Q: What surface does the binder cover on this target, the ubiquinol-cytochrome c reductase iron-sulfur subunit?

Target: MDIAAVERGQSIKVMWRGKPVFIRNRTDKEIEEAKAVDLSDLRDPQTDDERTKPGHEQWLVMVGVCTHLGCVPLGEAGDFGGWFCPCHGSHYDTAGRIRKGPAPLNLEVPDYQFISDDRILVG

Starting antibody Fv: VH: QVQLVQSGAEVKKPGASVKLSCKASGYTFTSYGMNWVRQAPGQGLEWIGRIWPKYGITSYAQKFQGRATLTADESTSTAYMELSSLRSEDTAVYFCARQDIYYDSTYFEYWGQGTLVTVSS VL: DIQMTQSPSSLSASVGDRVTITCRASQSVDYYLNWYQQKPGKAPKLLIYAASKLQSGVPSRFSGSGSGTDFTLTISSLQPEDFATYYCQQEYDITFTFGQGTKVEIK

This is the structural model for those sequences.
């Protein structure tokens, strides 16, 4: 996938294996907020570093499927600056981690790698 | 304190429509979902649908799809439910209920007082 | 829509009795199940959420258990103020559904 046109603070949604994949170029504030969260506050504990690639920490790549019922969350929404699932009101933070509501797990980070600074391969 | 105050009783003829209101106070209206639930005389609770006022997103029970329309007015903190093509079976008390979102769950902690809608010829 | 079936439809019991009400879902709702109490002429009151968690201010004689398709509300020692109708409600699906209710009458 070519991500060169995705600027800081922008997101794209692409279809992969019948599911939406969210790709966000996070602002420094969003990264800082994600890293500041204490793991003890998380229902599904993962650090921001565990959810991103070394050297590419601005890039958040996730399967855009709510872990509750499988609805597609809205970006730039909710009380934690990230995603809001309108089916039952789950809130995800700037690392796509579940913070509030009925969803049990973080948004899934798929297997992917950077082929270059501007291209990723999912799968 | 959270309050949901509903509009007054309605008497309608079959085939008419009714539009009920639920005015919210004591909380940030756009931060919570609003649900509508009805109860026919001597019967159980029946969920009609939900709106997220901030996003305008609605969901309806299959039975009410196409007949019920949920709307919200952020400026007045008021949710509305319109039910069309009324029948005598639609005679019920209609409640609004705030969808509370907490940790790993969601539920209805705050309810309006109910509005009686009577459909008779 | 997920169907919720309660048993029994009604029951009579004495003060101090242990009362058990069951709720069955037509498909798994995991732990996404709530219990409400409703007295005549009043809006429902939340008792239990997430199958087993007691809402603040609800007496500890109320408890919930179960997951998947089979759920139970228990009142360990029935009190006179527990005369009411009880409803389960699933919040798993995008569309919510209630059970048909269980009326508890005190002898």
């Amino acid at each position: 996938m070519d991500i060169a046109a995705v600027e800081r603070g922008q997101s794209i949604k692409v279809m992969w294996r019948g599911k939406p994949v969210f790709i966000r170029n996070r602002t420094d504030k969003e990264i800082e907020e994600a890293k500041a969260v204490d793991l003890s506050d998380l229902r599904d504990p993962q650090t921001d570093d565990e959810r991103t690639k070394p050297g590419h920490e601005q890039w958040l790549v996730m399967v855009g499927v709510c872990t509750h019922l499988g609805c597609v969350p809205l970006g730039e929404a909710g009380d934690f600056g990230g995603w809001f699932c309108p089916c039952h009101g789950s809130h995800y933070d700037t690392a796509g981690r579940i913070r509030k509501g009925p969803a049990p797990l973080n948004l899934e980070v798929p297997d992917y790698q950077f082929i270059s600074d501007d291209r990723i391969l999912v799968g | 304190q959270v309050q949901l105050v509903q509009s007054g009783a309605e008497v309608k003829k079959p085939g008419a429509s009714v539009k009920l209101s639920c005015k919210a106070s004591g909380y940030t209206f756009t931060s919570y979902g609003m649900n509508w639930v009805r109860q026919a005389p001597g019967q159980g609770l029946e969920w009609i649908g939900r709106i997220w006022p901030k996003y305008g997103i609605t969901s309806y029970a299959q039975k009410f799809q196409g007949r019920a329309t949920l709307t919200a007015d952020e400026s007045t903190s008021t949710a509305y439910m319109e039910l069309s093509s009324l029948r005598s079976e639609d005679t019920a008390v209609y409640f609004c209920a705030r969808q509370d979102i907490y940790y790993d769950s969601t539920y209805f902690e705050y309810w309006g007082q109910g509005t009686l809608v009577t459909v008779s010829s | 829509d997920i169907q919720m079936t309660q048993s029994p439809s009604s029951l009579s019991a004495s003060v101090g009795d242990r009362v058990t009400i069951t709720c069955r879902a037509s498909q798994s709702v995991d732990y996404y199940l709530n219990w409400y109490q409703q007295k005549p002429g009043k809006a429902p009151k939340l008792l239990i959420y997430a199958a087993s968690k007691l809402q603040s201010g609800v007496p500890s004689r109320f408890s919930g258990s179960g997951s998947g398709t089979d759920f139970t509300l228990t009142i360990s020692s029935l009190q006179p103020e527990d005369f009411a109708t009880y409803y389960c409600q699933q919040e798993y699906d995008i569309t919510f559904t209630f059970g048909q209710g269980t009326k508890v009458e005190i002898k």

A: It covers a patch of loops and short strands. Numbering runs sequentially along each chain, not by an antibody scheme. The target's P86, C87 and H88 lie in the middle, met by CDR-H2 and CDR-L3. CDR-H2 also reaches target A77, G78 and F84, CDR-H3 faces R43, K100 and G101, and the VL loops cover H68, L69 and P102. Every structure and every effect on binding described here comes from computation rather than experiment.

Q: Does the VH R50->E + Y102->F + T106->S variant weaken or strengthen association with the target?

A: It is predicted to weaken it greatly. VH R50, in CDR-H2, donates a hydrogen bond to the backbone of target C87, which glutamate cannot do. In CDR-H3, Y102 and T106 only graze target G101 and H88. The variant has no reliable modelled placement, so arginine's loss is a suspect, though the edits cannot be separated. The starting design remains the current lead.

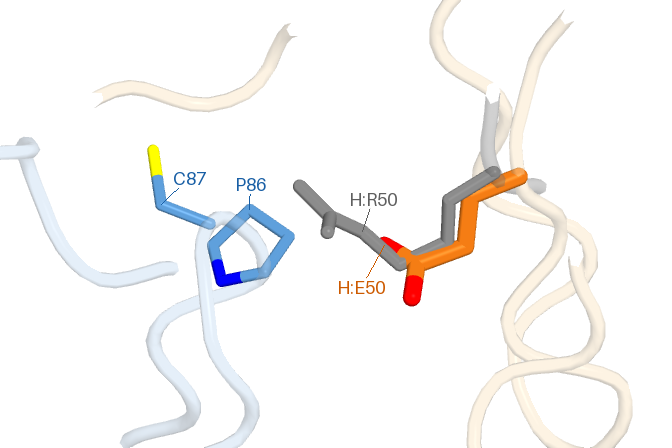
VH R50->E near target P86 and C87, with the old side chain gray, the new one orange and target residues blue. Here and below, any dashes link polar atoms that lie close in one sampled model; the text follows the consensus of the predictions, so the two can differ.

Q: Does VH Y102->H + VL I94->T favour binding or disfavour it?

A: It favours it in the prediction, and becomes the current lead. VL T94, in CDR-L3, rests against target C87 as isoleucine does, while VH H102 brushes G101 and now P102. Larger changes occur elsewhere. VH S31 gains a hydrogen bond to target D79, R50 gains one to the P86 backbone, and I101 meets G101. Meanwhile VH Y55 leaves target L74, and Y103 loses its backbone bonds to R43 and G101. The smaller side chains may let the antibody settle differently, but neither edit can be credited alone.

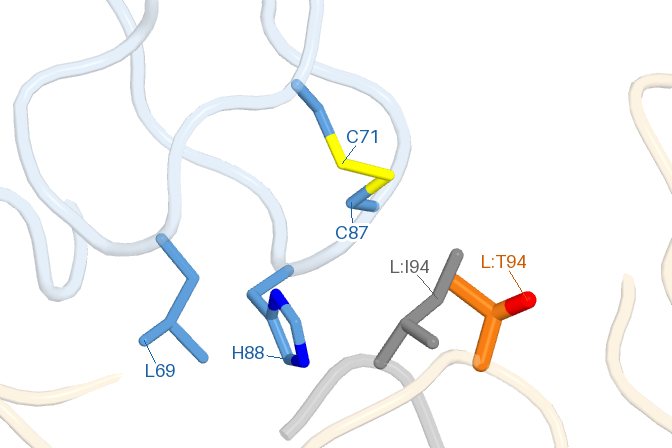
VL I94->T with target L69, C71, C87 and H88.

Q: After VH I101->S + Y103->F, how well does this binder bind?

A: Probably better than before, by the prediction, so both edits join the current lead. In CDR-H3, I101 lies against target K100 and G101, whereas serine hydrogen-bonds to the H88 backbone. A small polar side chain may suit that exposed main chain. VH F103 keeps tyrosine's contacts with target R43 and P104, suggesting that the hydroxyl is dispensable.

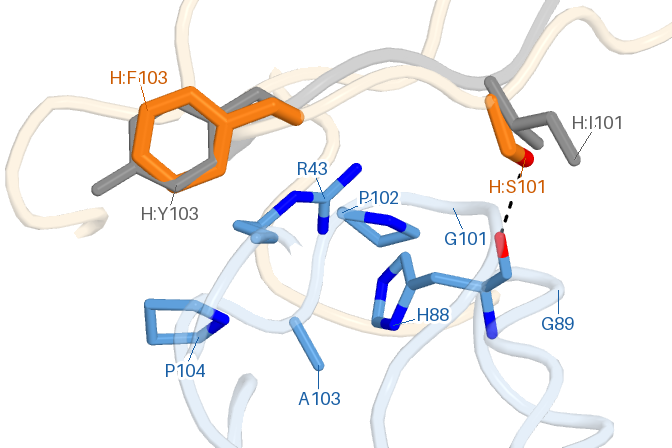
VH Y103->F + I101->S with target R43, H88, G101 and P104.

Q: Does VH Y55->F + VL Y32->F weaken or strengthen the association?

A: It weakens it sharply in the model, and the current lead stays. VH Y55, in CDR-H2, lies against target A77 and F84 and hydrogen-bonds to the G78 backbone. VL Y32, in CDR-L1, covers target H68 and L69. Each edit removes only a hydroxyl, yet no dependable complex emerges. The bond to G78 is the more evident loss, although the VL edit may contribute.

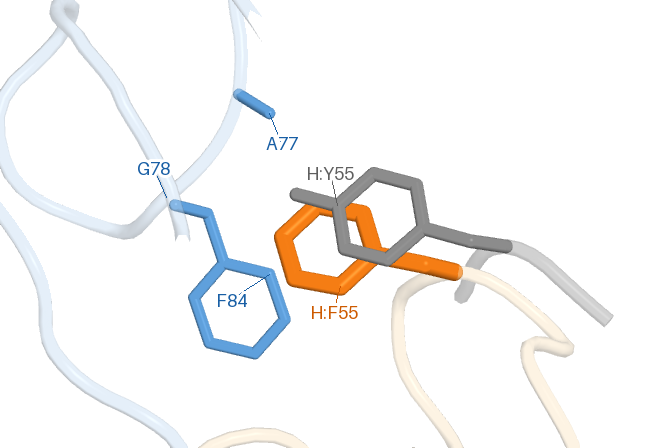
VH Y55->F with target A77, G78 and F84.

Q: Does VL T94->H + F96->W favour binding or disfavour it?

A: It is computed to disfavour it strongly, so neither edit is kept. These CDR-L3 residues meet the middle of the patch, T94 at target C87 and F96 at H88. Both replacements are bulkier and may crowd it, but the variant's placement is too uncertain to show a clash.

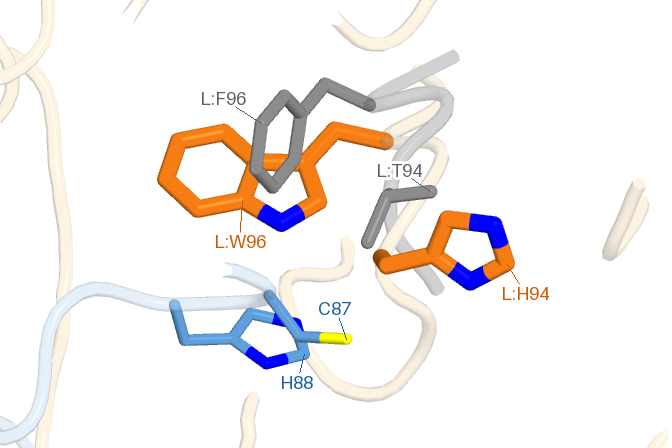
VL T94->H + F96->W with target C87 and H88.

Q: How well does the binder bind after VH R50->N + S101->G?

A: Much less well, the prediction says, and the current lead is unchanged. VH R50 bonds to the backbone of target P86 and C87, and S101 to that of H88. Neither replacement holds a consistent contact, and VL Y92 also loses its backbone bond to H88. Asparagine is probably too short to stand in for arginine, and glycine has no hydroxyl to offer.

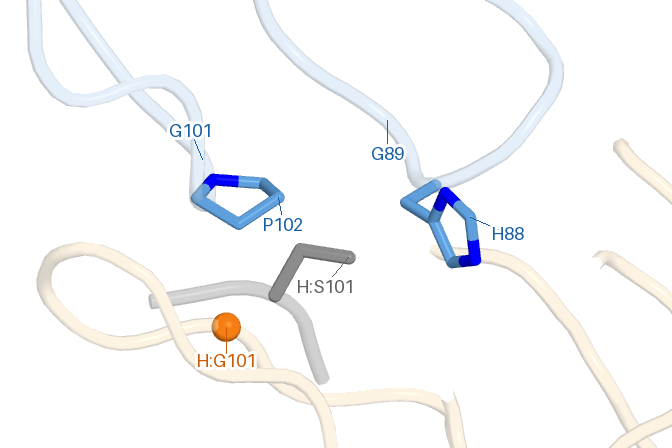
VH S101->G with target H88, G89, G101 and P102.

Q: Is association weaker or stronger with VH R50->A + Y55->S + I57->V?

A: It is expected to be far weaker, and the variant is set aside. All three edits shorten CDR-H2 side chains: R50 bonds to target P86 and C87, Y55 engages A77, G78 and F84, and I57 leans on P86. No trustworthy arrangement is found, plausibly because so much of the loop's reach goes at once.

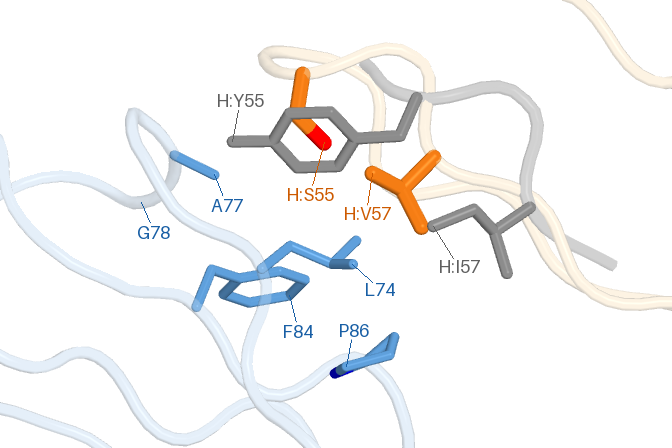
VH Y55->S + I57->V with target A77, G78, F84 and P86.

Q: Does VH H102->F + VL T94->S favour binding or disfavour it?

A: It disfavours it in the model, so the current lead holds. Phenylalanine loses histidine's light touch on target G101 and P102, while VL S94 still meets C87, with one methyl group fewer. Nearby, VH S101 exchanges its hydrogen bond to target H88 for contact with G101. These small shifts do not identify which edit is responsible.

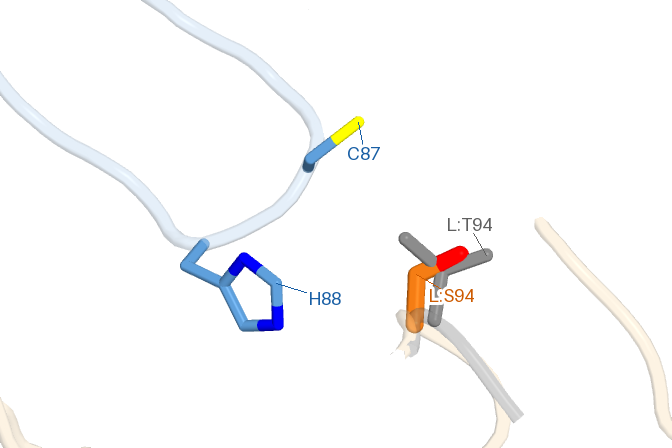
VL T94->S with target C87 and H88.

Q: After VH S101->I + H102->S + F103->W, how well does it bind?

A: Probably less well, as computed, and the edits are dropped. VH I101 trades serine's bond to target H88 for contact with G89 and K100. VH S102 and W103 make backbone bonds to target G101, and W103 lies against and bonds to R43 but leaves P104. VH I57 gains target L74, and VL Y32 shifts from L69 to P102. However, the hydrogen bonds from VH S31 to target D79 and from VH D104 to target P102 disappear. The added bulk may push the antibody into a fit whose gains do not repay its losses.

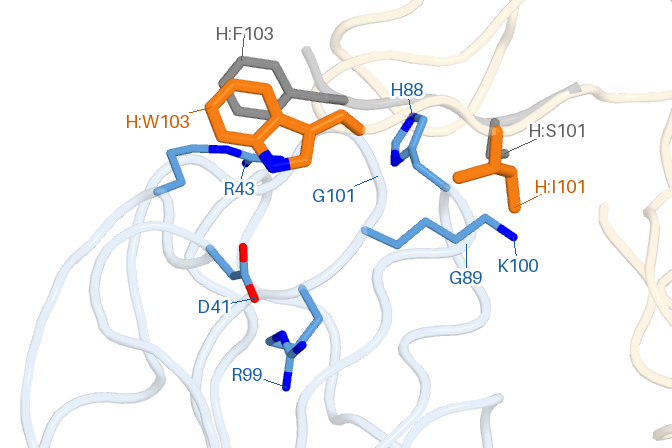
VH F103->W + S101->I, with the old binder laid onto the new pose, near target R43, G89, K100 and G101.

Q: Does the VH H102->T + F103->I + T106->V variant weaken or strengthen the association?

A: It is predicted to strengthen it, and becomes the current lead. VH T102 still skims target G101 and P102, and I103 keeps the contacts with R43 and P104, so these need no aromatic ring. Valine resembles threonine with a methyl replacing the hydroxyl, and V106 sits firmly against target H88 and P102, which T106 only grazes. That nonpolar fit may explain the gain, though it is not isolated. VH S101 again swaps its H88 bond for contact with G101, so that bond appears optional.

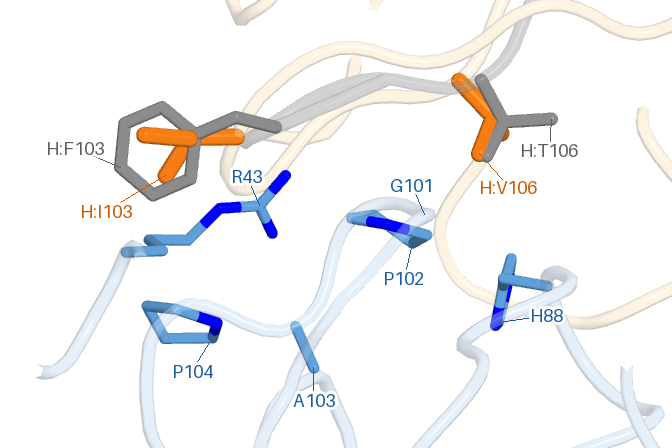
VH F103->I + T106->V with target R43, H88, P102 and P104.

Q: Does VH S101->I + VL F96->W favour binding or disfavour it?

A: It disfavours it heavily in the prediction, and the current lead stands. VH S101 touches target G101 and VL F96 touches H88, but their replacements yield no credible complex. Isoleucine at VH 101 permits a defined interface in earlier designs, whereas both variants with VL W96 lack one. That casts suspicion on tryptophan without proving it responsible.

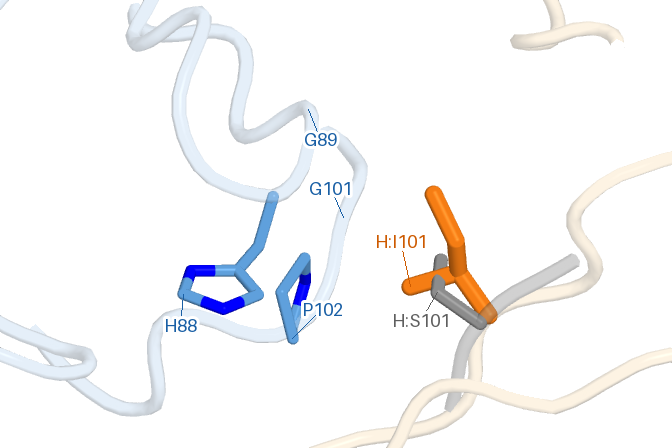
VH S101->I with target H88, G89, G101 and P102.

Q: How well does it bind after VH Y32->H + R50->S + S101->G?

A: Far less well, according to the model, so nothing carries forward. VH Y32, in CDR-H1, only brushes target K100, while R50 bonds to P86 and C87 and S101 meets G101. None of the replacements maintains a contact. The bonds from VH S31 to target D79 and from VL Y92 to H88 also go. Again, removing arginine accompanies a wider loosening, though glycine could share the blame.

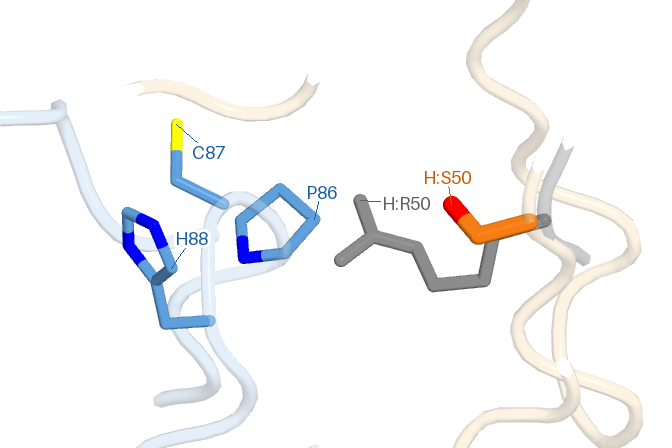
VH R50->S with target P86, C87 and H88.

Q: Does VH I103->D + V106->T weaken or strengthen the association?

A: It weakens it greatly, as modelled, and is not adopted. VH D103 keeps isoleucine's contact with target R43 but loses P104, and no salt bridge appears despite the opposite charges. VH T106 keeps target P102 but loses H88, while VH Y32 gains contact with K100. Both edits put polar groups against largely nonpolar surfaces. Since earlier leads tolerate T106, aspartate may be the costlier change.

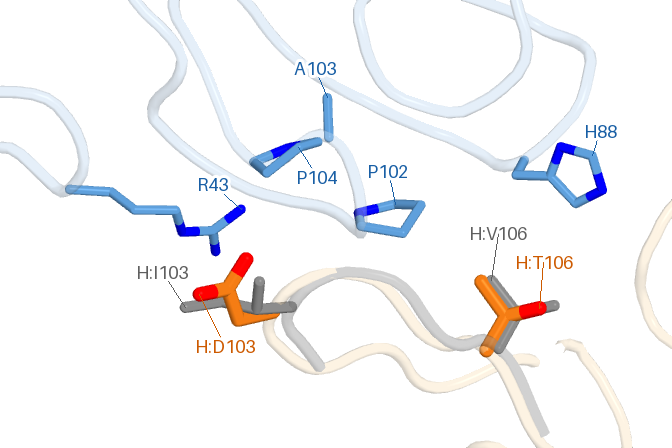
VH I103->D + V106->T with target R43, H88, P102 and P104.

Q: Does VH S101->T + S105->G favour binding or disfavour it?

A: It is expected to disfavour it strongly, leaving the current lead in place. VH T101 adds target P102 to serine's contact with G101, and G105 grazes P102 as S105 does. VL Y32 gains a hydrogen bond to target H68. Yet VH I103 leaves target P104, D104 loses its backbone bond to P102, and S31 loses D79. An extra methyl or a more flexible glycine may reshape CDR-H3.

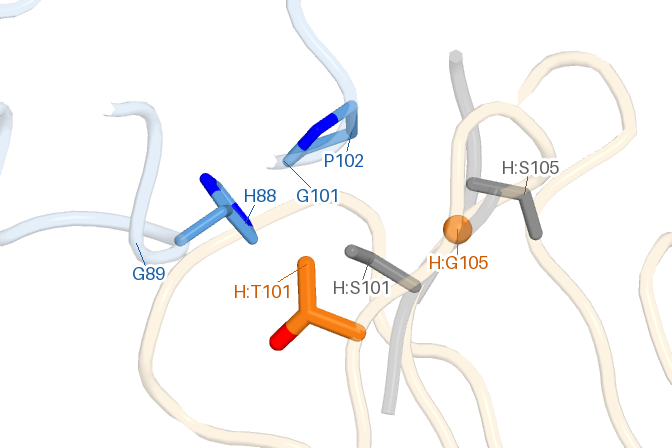
VH S101->T + S105->G with target H88, G89, G101 and P102.

Q: Which design is best overall?

A: The current lead, which carries VH I101->S + Y102->T + Y103->I + T106->V and VL I94->T. Its predicted binding is far better than the starting design's, with a confidently modelled interface.

Final design: VH: QVQLVQSGAEVKKPGASVKLSCKASGYTFTSYGMNWVRQAPGQGLEWIGRIWPKYGITSYAQKFQGRATLTADESTSTAYMELSSLRSEDTAVYFCARQDSTIDSVYFEYWGQGTLVTVSS VL: DIQMTQSPSSLSASVGDRVTITCRASQSVDYYLNWYQQKPGKAPKLLIYAASKLQSGVPSRFSGSGSGTDFTLTISSLQPEDFATYYCQQEYDTTFTFGQGTKVEIK

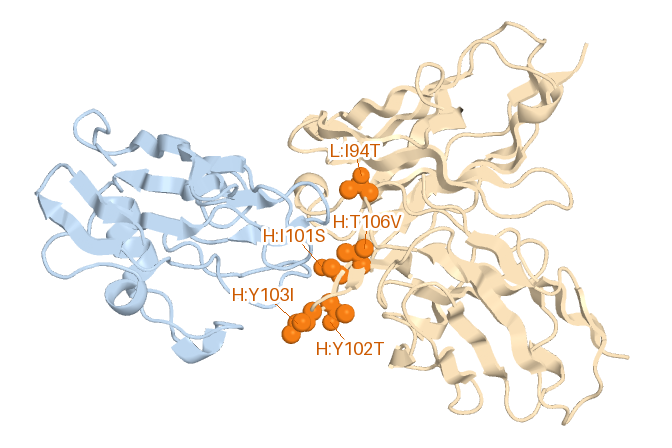
The whole final complex, with the target pale blue, the binder pale orange and side chains that differ from the start as orange spheres.

Q: What does this target want from a binder?

A: The predictions favour hydrogen bonds to its exposed backbone, surrounded by close nonpolar contact. In CDR-H2, that means the long donor R50 for target P86 and C87, aromatic W52 against F84, P86, H88 and G89, I57 against P86, and Y55 with its hydroxyl for G78. VH S31 and K54 give target D79 a hydrogen bond and a salt bridge.

In CDR-H3, they favour compact S101 and T102 near target G101, nonpolar I103 against R43 and P104, and V106 against H88 and P102, with D104's backbone bonded to P102. In VL, Y32 and Y92 cover target L69, T94 meets C87, F96 meets H88, and the backbones of E91 and Y92 bond to H88.

The edits are tested only in combination, but the predictions argue against replacing VH R50 or Y55, enlarging VL 94 and 96, placing an acid at VH 103, or introducing glycine at VH 101 or 105.